# Tuning a nanobody against a charged helical face of an aminotransferase

How do you grip a surface where greasy side chains lie scattered among charged ones? A binder has to cover isoleucines and leucines without leaving the neighbouring acids and lysines short of partners. That is the problem posed by this mostly helical site on an aminotransferase class I/class II large domain-containing protein from a Dehalococcoidia bacterium.

Target sequence, possibly a single domain of the protein: MMEKFRIRRKIVHEGLNSIEGIDCRLPLGAFYAFPNISGTGLTSSEFAGKAFDEYGVALLSGTAFGKYGDNYIRISFANSEDNLSLAIDRLSKMIKDLH

Starting nanobody: DVQLVESGGGLVQAGGSLRVSCAASGRKFFIPITGWFRQAPGKEREFVAAIDKYYENTYYADSVKGRFTISRDSAKNTVYLQMNSLKPEDTAVYYCAAKRVYFPELAPLPDAYDYWGQGTQVTVSS

Predicted complex (target, then binder):
């Protein structure tokens, strides 16, 4: 249980930081990561909307945490390793597709 | 832009040993699974071995079990294939490949890999 949880955290942390414009700090508490996405050129609402509508990745806009959250999104890593790595791959493609 | 570069191939006599290396480079990349494949003249590309980055599980084709060992040096972003007790039928171009989705059950399938190296020739003389 604990080993799989630590691995999923590593997958999400390393995977998110592999995406241009995204910076994710470690450690993060609980079951969530809060990457800074300001380097992508999208607001947190645009990022969350595009990820869901066009790439099938469900995540929460940082605006849910108040006015200072617009540079951040929340992504759960309470998921299987394959689902997490697939989500990371889809977000990587989303950012690559931006001009 | 991830590039995989194999090295360490060459000519070796039967019964000998050789180590091939796969170095990953690029700006930002995420590679949970690295695999080795080989292709002899006139044959299809076949799975040799794979290693996952996180659980460090290793996977081997039956034809190489006990003779080949895959390992990882995380500091160098390099995966190695140590090949012992080499046989003439091990003669092939050896390719490393990287899989972006963590799905180890598909590690033997070349179509499941996203990045490929250019290959390194291993020739085992009798």
């Amino acid at each position: 249980m604990m080993e799989k949880f630590r691995i999923r955290r590593k997958i999400v942390h390393e995977g998110l930081n592999s995406i241009e414009g995204i910076d994710c700090r470690l450690p993060l508490g609980a079951f969530y990561a809060f990457p800074n996405i300001s380097g992508t050129g999208l607001t947190s609402s645009e990022f969350a909307g595009k990820a869901f509508d066009e790439y099938g990745v469900a995540l929460l806009s940082g605006t849910a945490f108040g006015k200072y959250g617009d540079n951040y999104i929340r992504i759960s890593f309470a998921n299987s390793e394959d689902n997490l790595s697939l989500a990371i791959d889809r977000l990587s493609k989303m950012i690559k597709d931006l001009h | 832009d991830v590039q995989l570069v194999e090295s360490g191939g060459g000519l070796v006599q039967a019964g000998g040993s050789l180590r091939v290396s796969c170095a990953a480079s690029g700006r930002k990349f995420f590679i949970p699974i690295t695999g080795w494949f080989r292709q002899a003249p006139g044959k299809e590309r076949e799975f040799v071995a794979a290693i996952d980055k996180y659980y460090e599980n290793t996977y081997y084709a039956d034809s190489v079990k006990g003779r080949f060992t895959i390992s990882r040096d995380s500091a160098k972003n390099t995966v190695y294939l140590q090949m012992n007790s080499l046989k003439p039928e091990d003669t092939a171009v050896y390719y490393c490949a990287a899989k972006r989705v963590y799905f180890p059950e598909l590690a033997p399938l070349p179509d499941a890999y996203d990045y490929w190296g250019q290959g390194t020739q291993v020739t085992v003389s009798s």

All interfaces here are computer models, and every effect on binding is a prediction drawn from them, not a measurement. Numbering runs sequentially along each chain, without an antibody scheme.

At the start, Phe30 in CDR1 rests on the target's Ile11, Gly15, Ser85 and Ile88. CDR2 faces the stretch from Ile7 to Glu14, along with Glu81, while CDR3 lies along the helix from Glu81 to Ser92. Each round mutates the incumbent, the best design so far, and is judged against it.

## Round 1: D52E and Y55R

With D52E and Y55R in CDR2, the nanobody is a better predicted binder and becomes the incumbent. Binder position 52 has no steady contact as either acid. Tyr55 lies against the target's Ile7 and Glu81 and hydrogen-bonds to the latter, whereas arginine keeps the Ile7 contact and forms a salt bridge with Glu81.

Elsewhere, the binder's Tyr102 and Phe103 settle onto the target's Asp82, Phe103 adding a backbone hydrogen bond. Binder Lys28 loses its hydrogen bonds to the target backbone, and Tyr54 leaves the target's Ile7. The new charge pair is a plausible cause of the gain, but the mutations are not separated here.

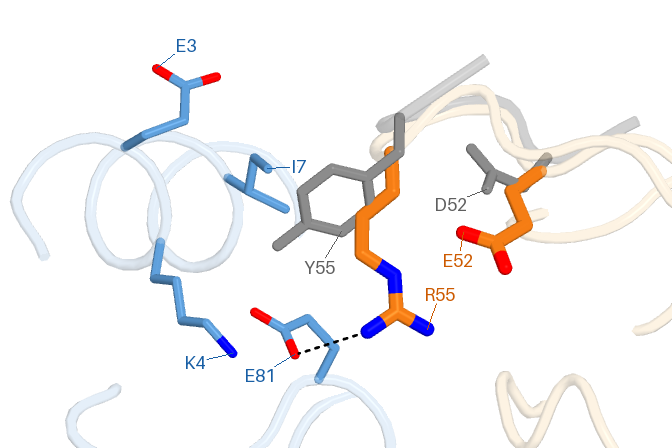
Y55R and D52E with target Glu3, Lys4, Ile7 and Glu81; close-ups show old side chains in gray, new ones in orange and target residues in blue. These views use one predicted model apiece and draw its polar contacts as dashes; the text counts only contacts that most of the models share.

## Round 2: R100S

R100S in CDR3 is predicted to be harmful and is dropped. Arg100 forms a salt bridge with the target's Asp89 and a hydrogen bond to Ser92. Serine manages a hydrogen bond to Asp89, but probably lacks the charge and reach to replace arginine, even with binder Lys28 regaining a hydrogen bond to the target's Asn17 backbone.

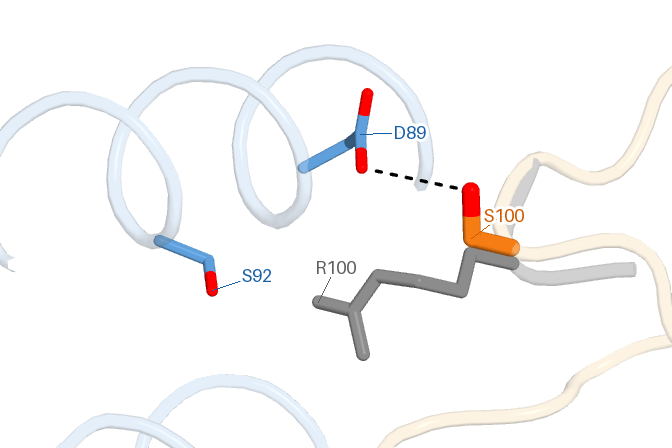
R100S beside target Asp89 and Ser92.

## Round 3: F103A

F103A, also in CDR3, gives a poorer predicted binder, so the incumbent stands. Phe103 lies against the target's Asp82 and hydrogen-bonds to it through the backbone, while alanine only grazes it. Alanine has the same backbone atoms, which suggests that the ring helps position the loop for that bond.

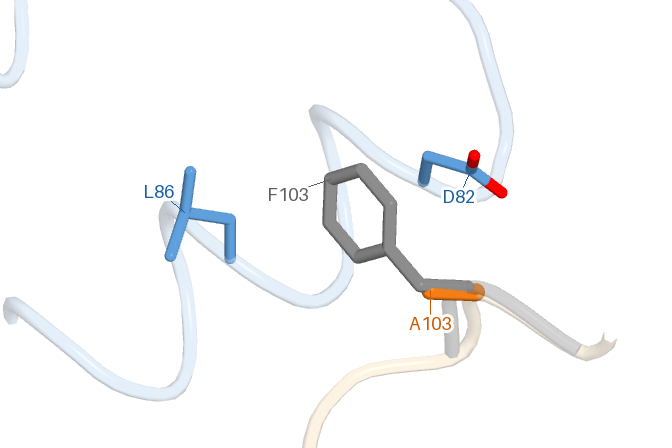
F103A with target Asp82 and Leu86.

## Round 4: F29Y and Y54R

Combining F29Y in CDR1 with Y54R in CDR2 is predicted to be very harmful, and neither is kept. In the incumbent, Phe29 just brushes the target's Ser18, while Tyr54 covers Lys10, Ile11 and Glu14 and hydrogen-bonds to Glu14. The variant cannot be placed reliably on the target, so there are no new contacts to read. Tyr54 has more to lose, but this round alone cannot assign blame.

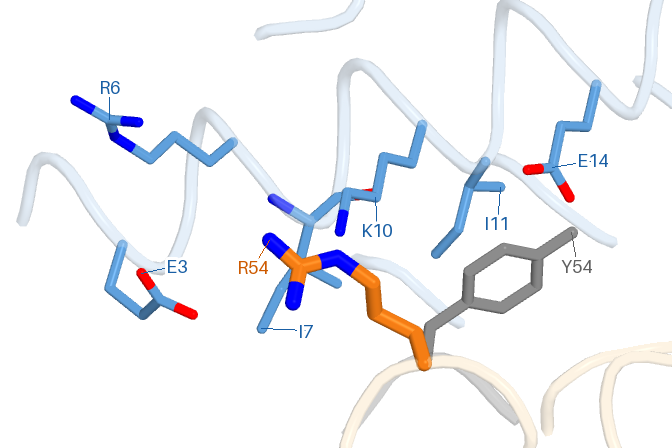
Y54R, with the variant overlaid on the incumbent's pose, near target Glu3, Arg6, Ile7, Lys10, Ile11 and Glu14.

## Round 5: Y102L

Y102L in CDR3 is predicted to be helpful and joins the incumbent. Leucine does what tyrosine does, sitting against the target's Glu81 and Asp82 with a backbone hydrogen bond to Ser85. The difference is next door, where binder Phe103 now also reaches the target's Leu86. Perhaps the smaller side chain lets the loop seat more snugly on that hydrophobic spot.

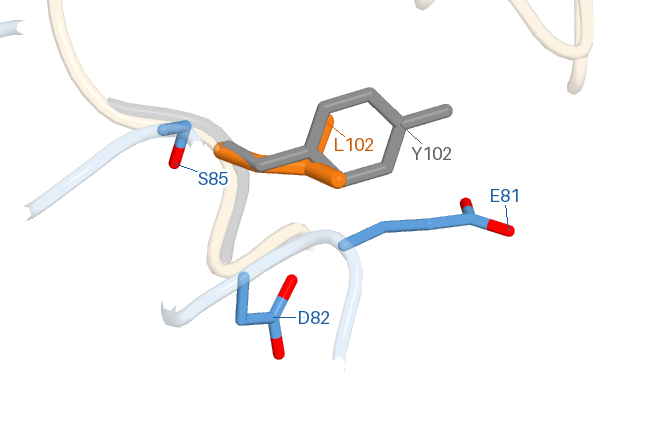
Y102L against target Glu81, Asp82 and Ser85.

## Round 6: I33V

Trimming CDR1 with I33V is predicted to be harmless, but offers no gain and is not adopted. Neither side chain touches the target consistently, so the missing methyl group presumably matters little to the interface.

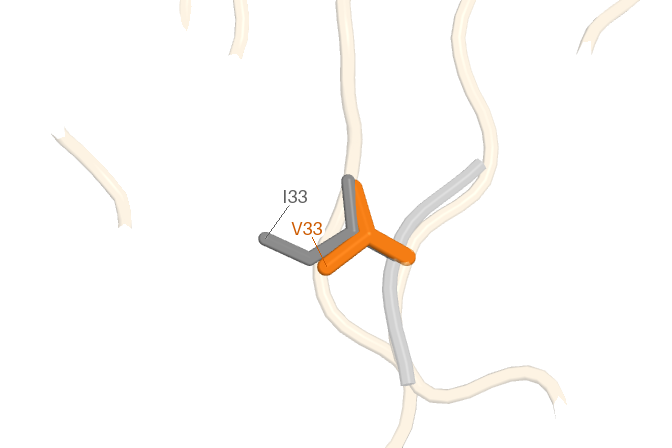
I33V, with no target residue near enough to draw.

## Round 7: F103K

The F103K variant is a poorer predicted binder and is set aside. A lysine beside the target's Asp82 sounds attractive, yet it hardly touches the acid. The phenylalanine's packing on Asp82 and Leu86 is lost, as is the backbone hydrogen bond. Binder Arg55 picks up a salt bridge to Asp82, apparently too little to compensate.

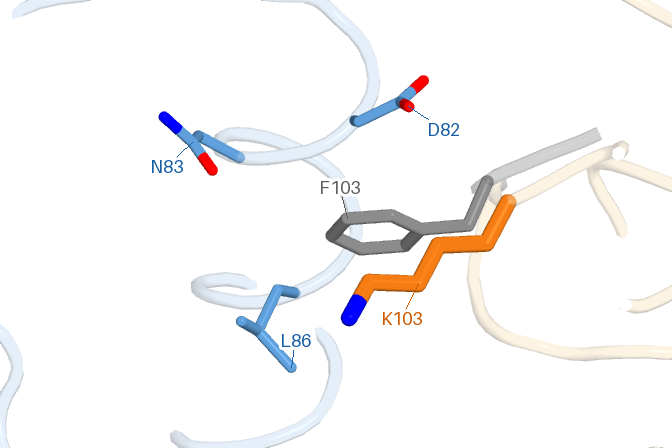
F103K with target Asp82, Asn83 and Leu86.

## Round 8: F29Y

Alone, F29Y is predicted to be harmless, and the incumbent stays. Tyrosine skims the target's Ser18 just as phenylalanine does, with no new contact for its hydroxyl. That shifts suspicion for round 4 toward Y54R.

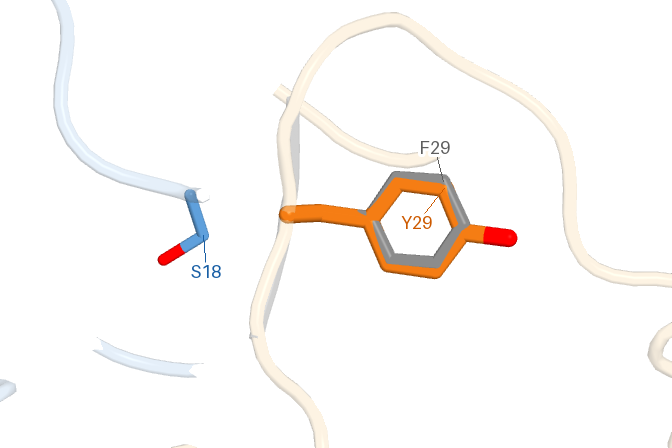
F29Y next to target Ser18.

## Round 9: F29I

F29I leaves predicted binding about level and is not taken up. Isoleucine makes the same glancing contact with the target's Ser18, so this position seems not to need a ring. A salt bridge between binder Arg27 and target Glu20 disappears at no evident cost.

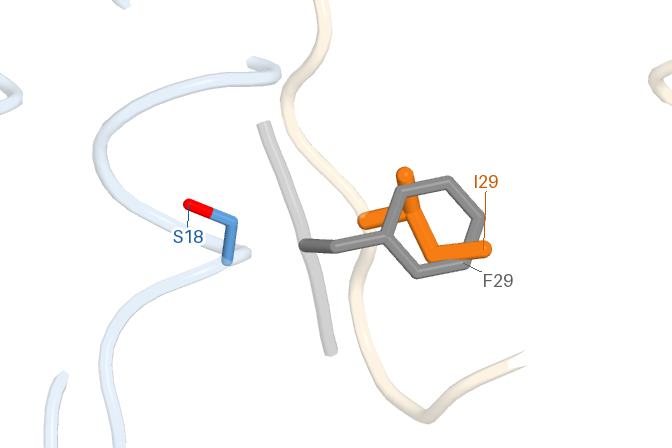
F29I next to target Ser18.

## Round 10: F29L and K53W

Together, F29L and K53W make a poorer predicted binder, and both are discarded. Leu29 loses the faint touch on the target's Ser18. In CDR2, Lys53 pairs with the target's Glu14, whereas tryptophan finds no steady partner. Binder Phe103 also loses its backbone bond to Asp82, although binder Lys28 gains contact with Asn17 and Arg55 bridges to Asp82.

Given how tolerant position 29 has been, losing the lysine is the likelier cause, though it is not isolated.

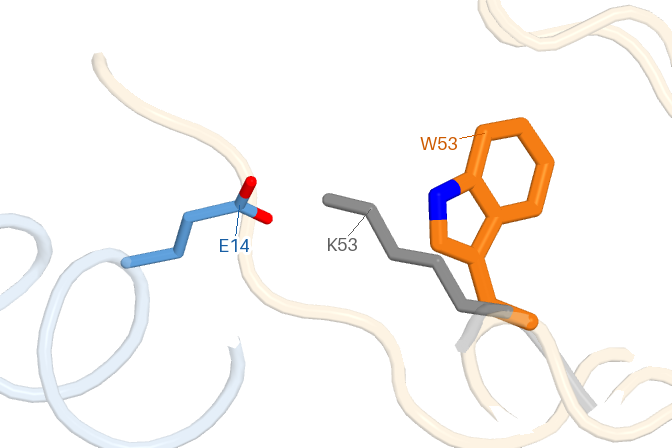
K53W beside target Glu14.

## Round 11: F103I

F103I is predicted to be harmful, so phenylalanine remains. Isoleucine retains only a marginal contact with the target's Asp82, giving up Leu86 and the backbone hydrogen bond. Binder Leu102 comes off Asp82 too, while Arg55 again pairs with that acid. Hydrophobicity alone seems insufficient here, and the ring's size and flat shape may be what counts.

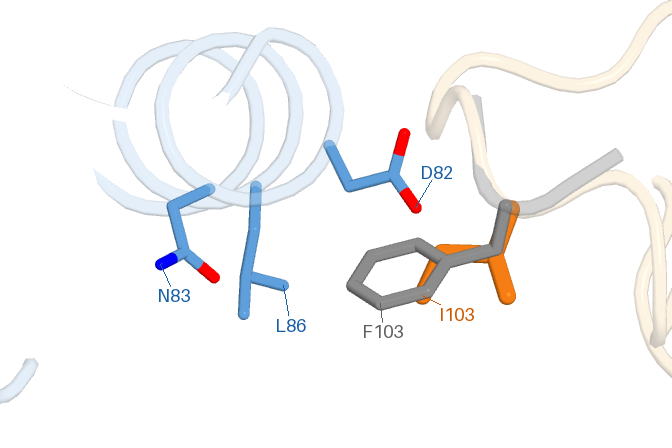
F103I with target Asp82, Asn83 and Leu86.

## Round 12: V101L

Enlarging CDR3 with V101L is predicted to be harmless, and with nothing gained the valine stays. Both side chains lie against the target's Leu86 and Asp89. With leucine present, binder Phe103 no longer reaches Leu86, so the extra bulk may simply take over space the ring was using.

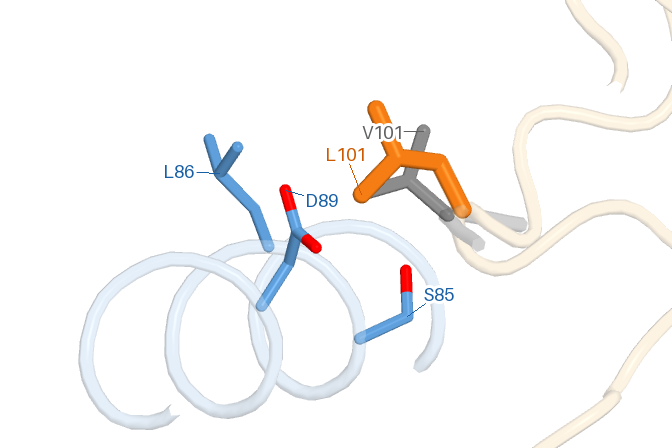
V101L against target Ser85, Leu86 and Asp89.

## Round 13: R55E

Reversing the charge with R55E yields a much poorer predicted binder, and arginine is retained. Glutamate still lies against the target's Ile7 and Glu81, and even finds a salt bridge to Lys4. However, it puts a negative charge beside Glu81, where arginine supplies a positive one. Swapping attraction for repulsion most likely explains the large loss.

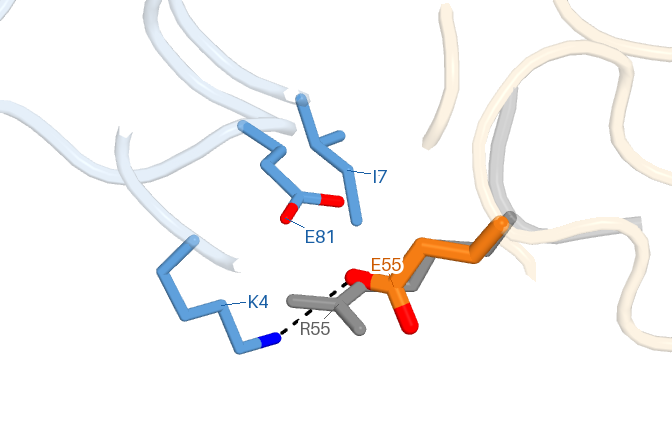
R55E among target Lys4, Ile7 and Glu81.

## Round 14: Y54R

Y54R by itself is predicted to be severely harmful and is rejected. As in round 4, no dependable binding pose emerges, so this mutation is enough to produce such a collapse. Tyrosine offers a flat face to the target's Lys10 and Ile11, plus a hydrogen bond to Glu14. Arginine could in principle pair with Glu14, but it probably covers Ile11 poorly and brings positive charge close to Lys10.

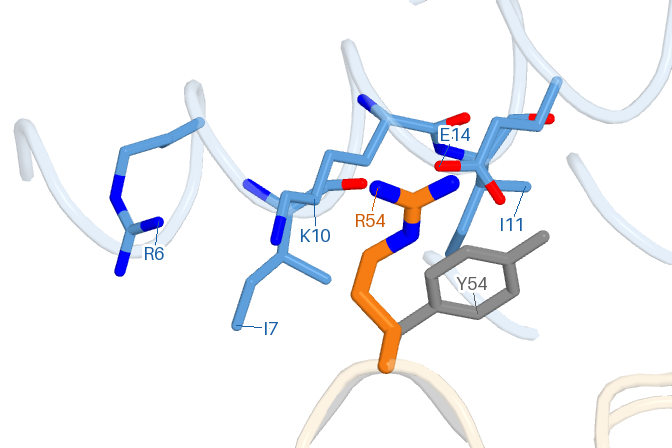
Y54R, with the variant overlaid on the incumbent's pose, near target Arg6, Ile7, Lys10, Ile11 and Glu14.

## Round 15: L106R

L106R in CDR3 produces a better predicted binder, the new incumbent. Neither leucine nor arginine makes steady contact with the target. Binder Arg55 gains the salt bridge to Asp82, but that also appears in poorer variants, so the contacts do not really explain the result. Longer-range attraction to this acidic helix is one possibility.

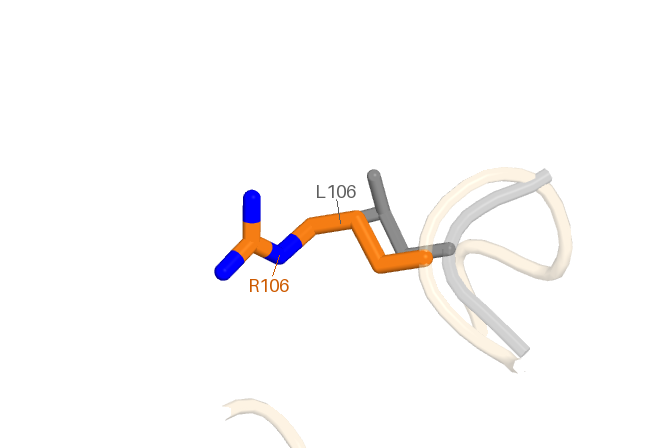
L106R, with no target residue near enough to draw.

## Round 16: K53N and F103L

The pair K53N and F103L is predicted to be harmful, leaving the incumbent in place. Asn53 scarcely meets the target's Glu14, where lysine forms a salt bridge. Leu103 still lies against Asp82 but loses Leu86 and the backbone hydrogen bond, and binder Leu102 slips off Asp82. Either mutation, or both, could be responsible.

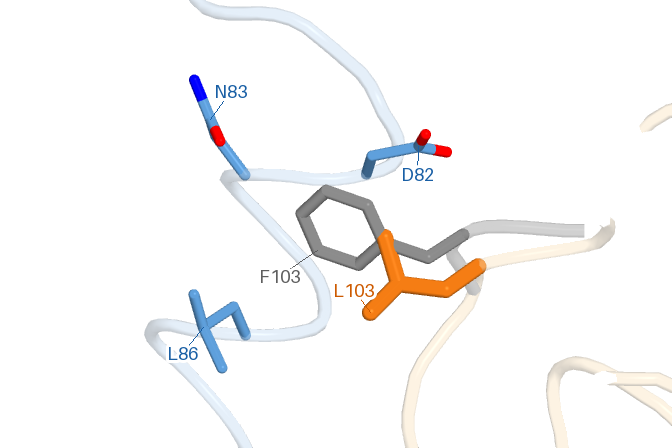
F103L with target Asp82, Asn83 and Leu86.

## The resulting design

The best design is the round 15 incumbent, carrying D52E, Y55R, Y102L and L106R. It is a far better predicted binder than the start, and its interface is modelled with confidence.

Its sequence: DVQLVESGGGLVQAGGSLRVSCAASGRKFFIPITGWFRQAPGKEREFVAAIEKYRENTYYADSVKGRFTISRDSAKNTVYLQMNSLKPEDTAVYYCAAKRVLFPERAPLPDAYDYWGQGTQVTVSS

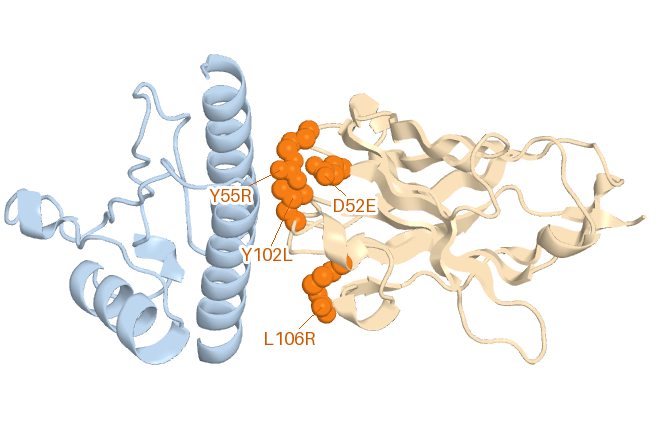
The final complex, with the target pale blue, the binder pale orange and side chains that differ from the start as orange spheres.

## What this target wants

In CDR2, the predictions favor tyrosine at binder position 54, over the target's Lys10, Ile11 and Glu14, and arginine at 55, facing Glu81 and Asp82. Arginine at 54 and glutamate at 55 are the changes most worth avoiding. Lys53 opposite Glu14 also looks worth keeping, though it is only ever changed alongside another residue.

In CDR3, they favor arginine at 100 for the target's Asp89 and Ser92, valine or leucine at 101, and leucine over tyrosine at 102. Position 103 prefers phenylalanine across Asp82 and Leu86, where alanine, lysine and isoleucine each fall short. Arginine at 106 is favored without a direct contact.

In CDR1, positions 29 and 33 tolerate the single swaps tried. Binder Phe30 keeps its hydrophobic seat on the target's Ile11 and Ile88, but its importance is untested, as is the cost of binder Glu105 sitting near the like-charged Asp82. Overall, the models favor positive side chains that actually reach the target's acids, with aromatic rings preserved where they cover its hydrophobic residues.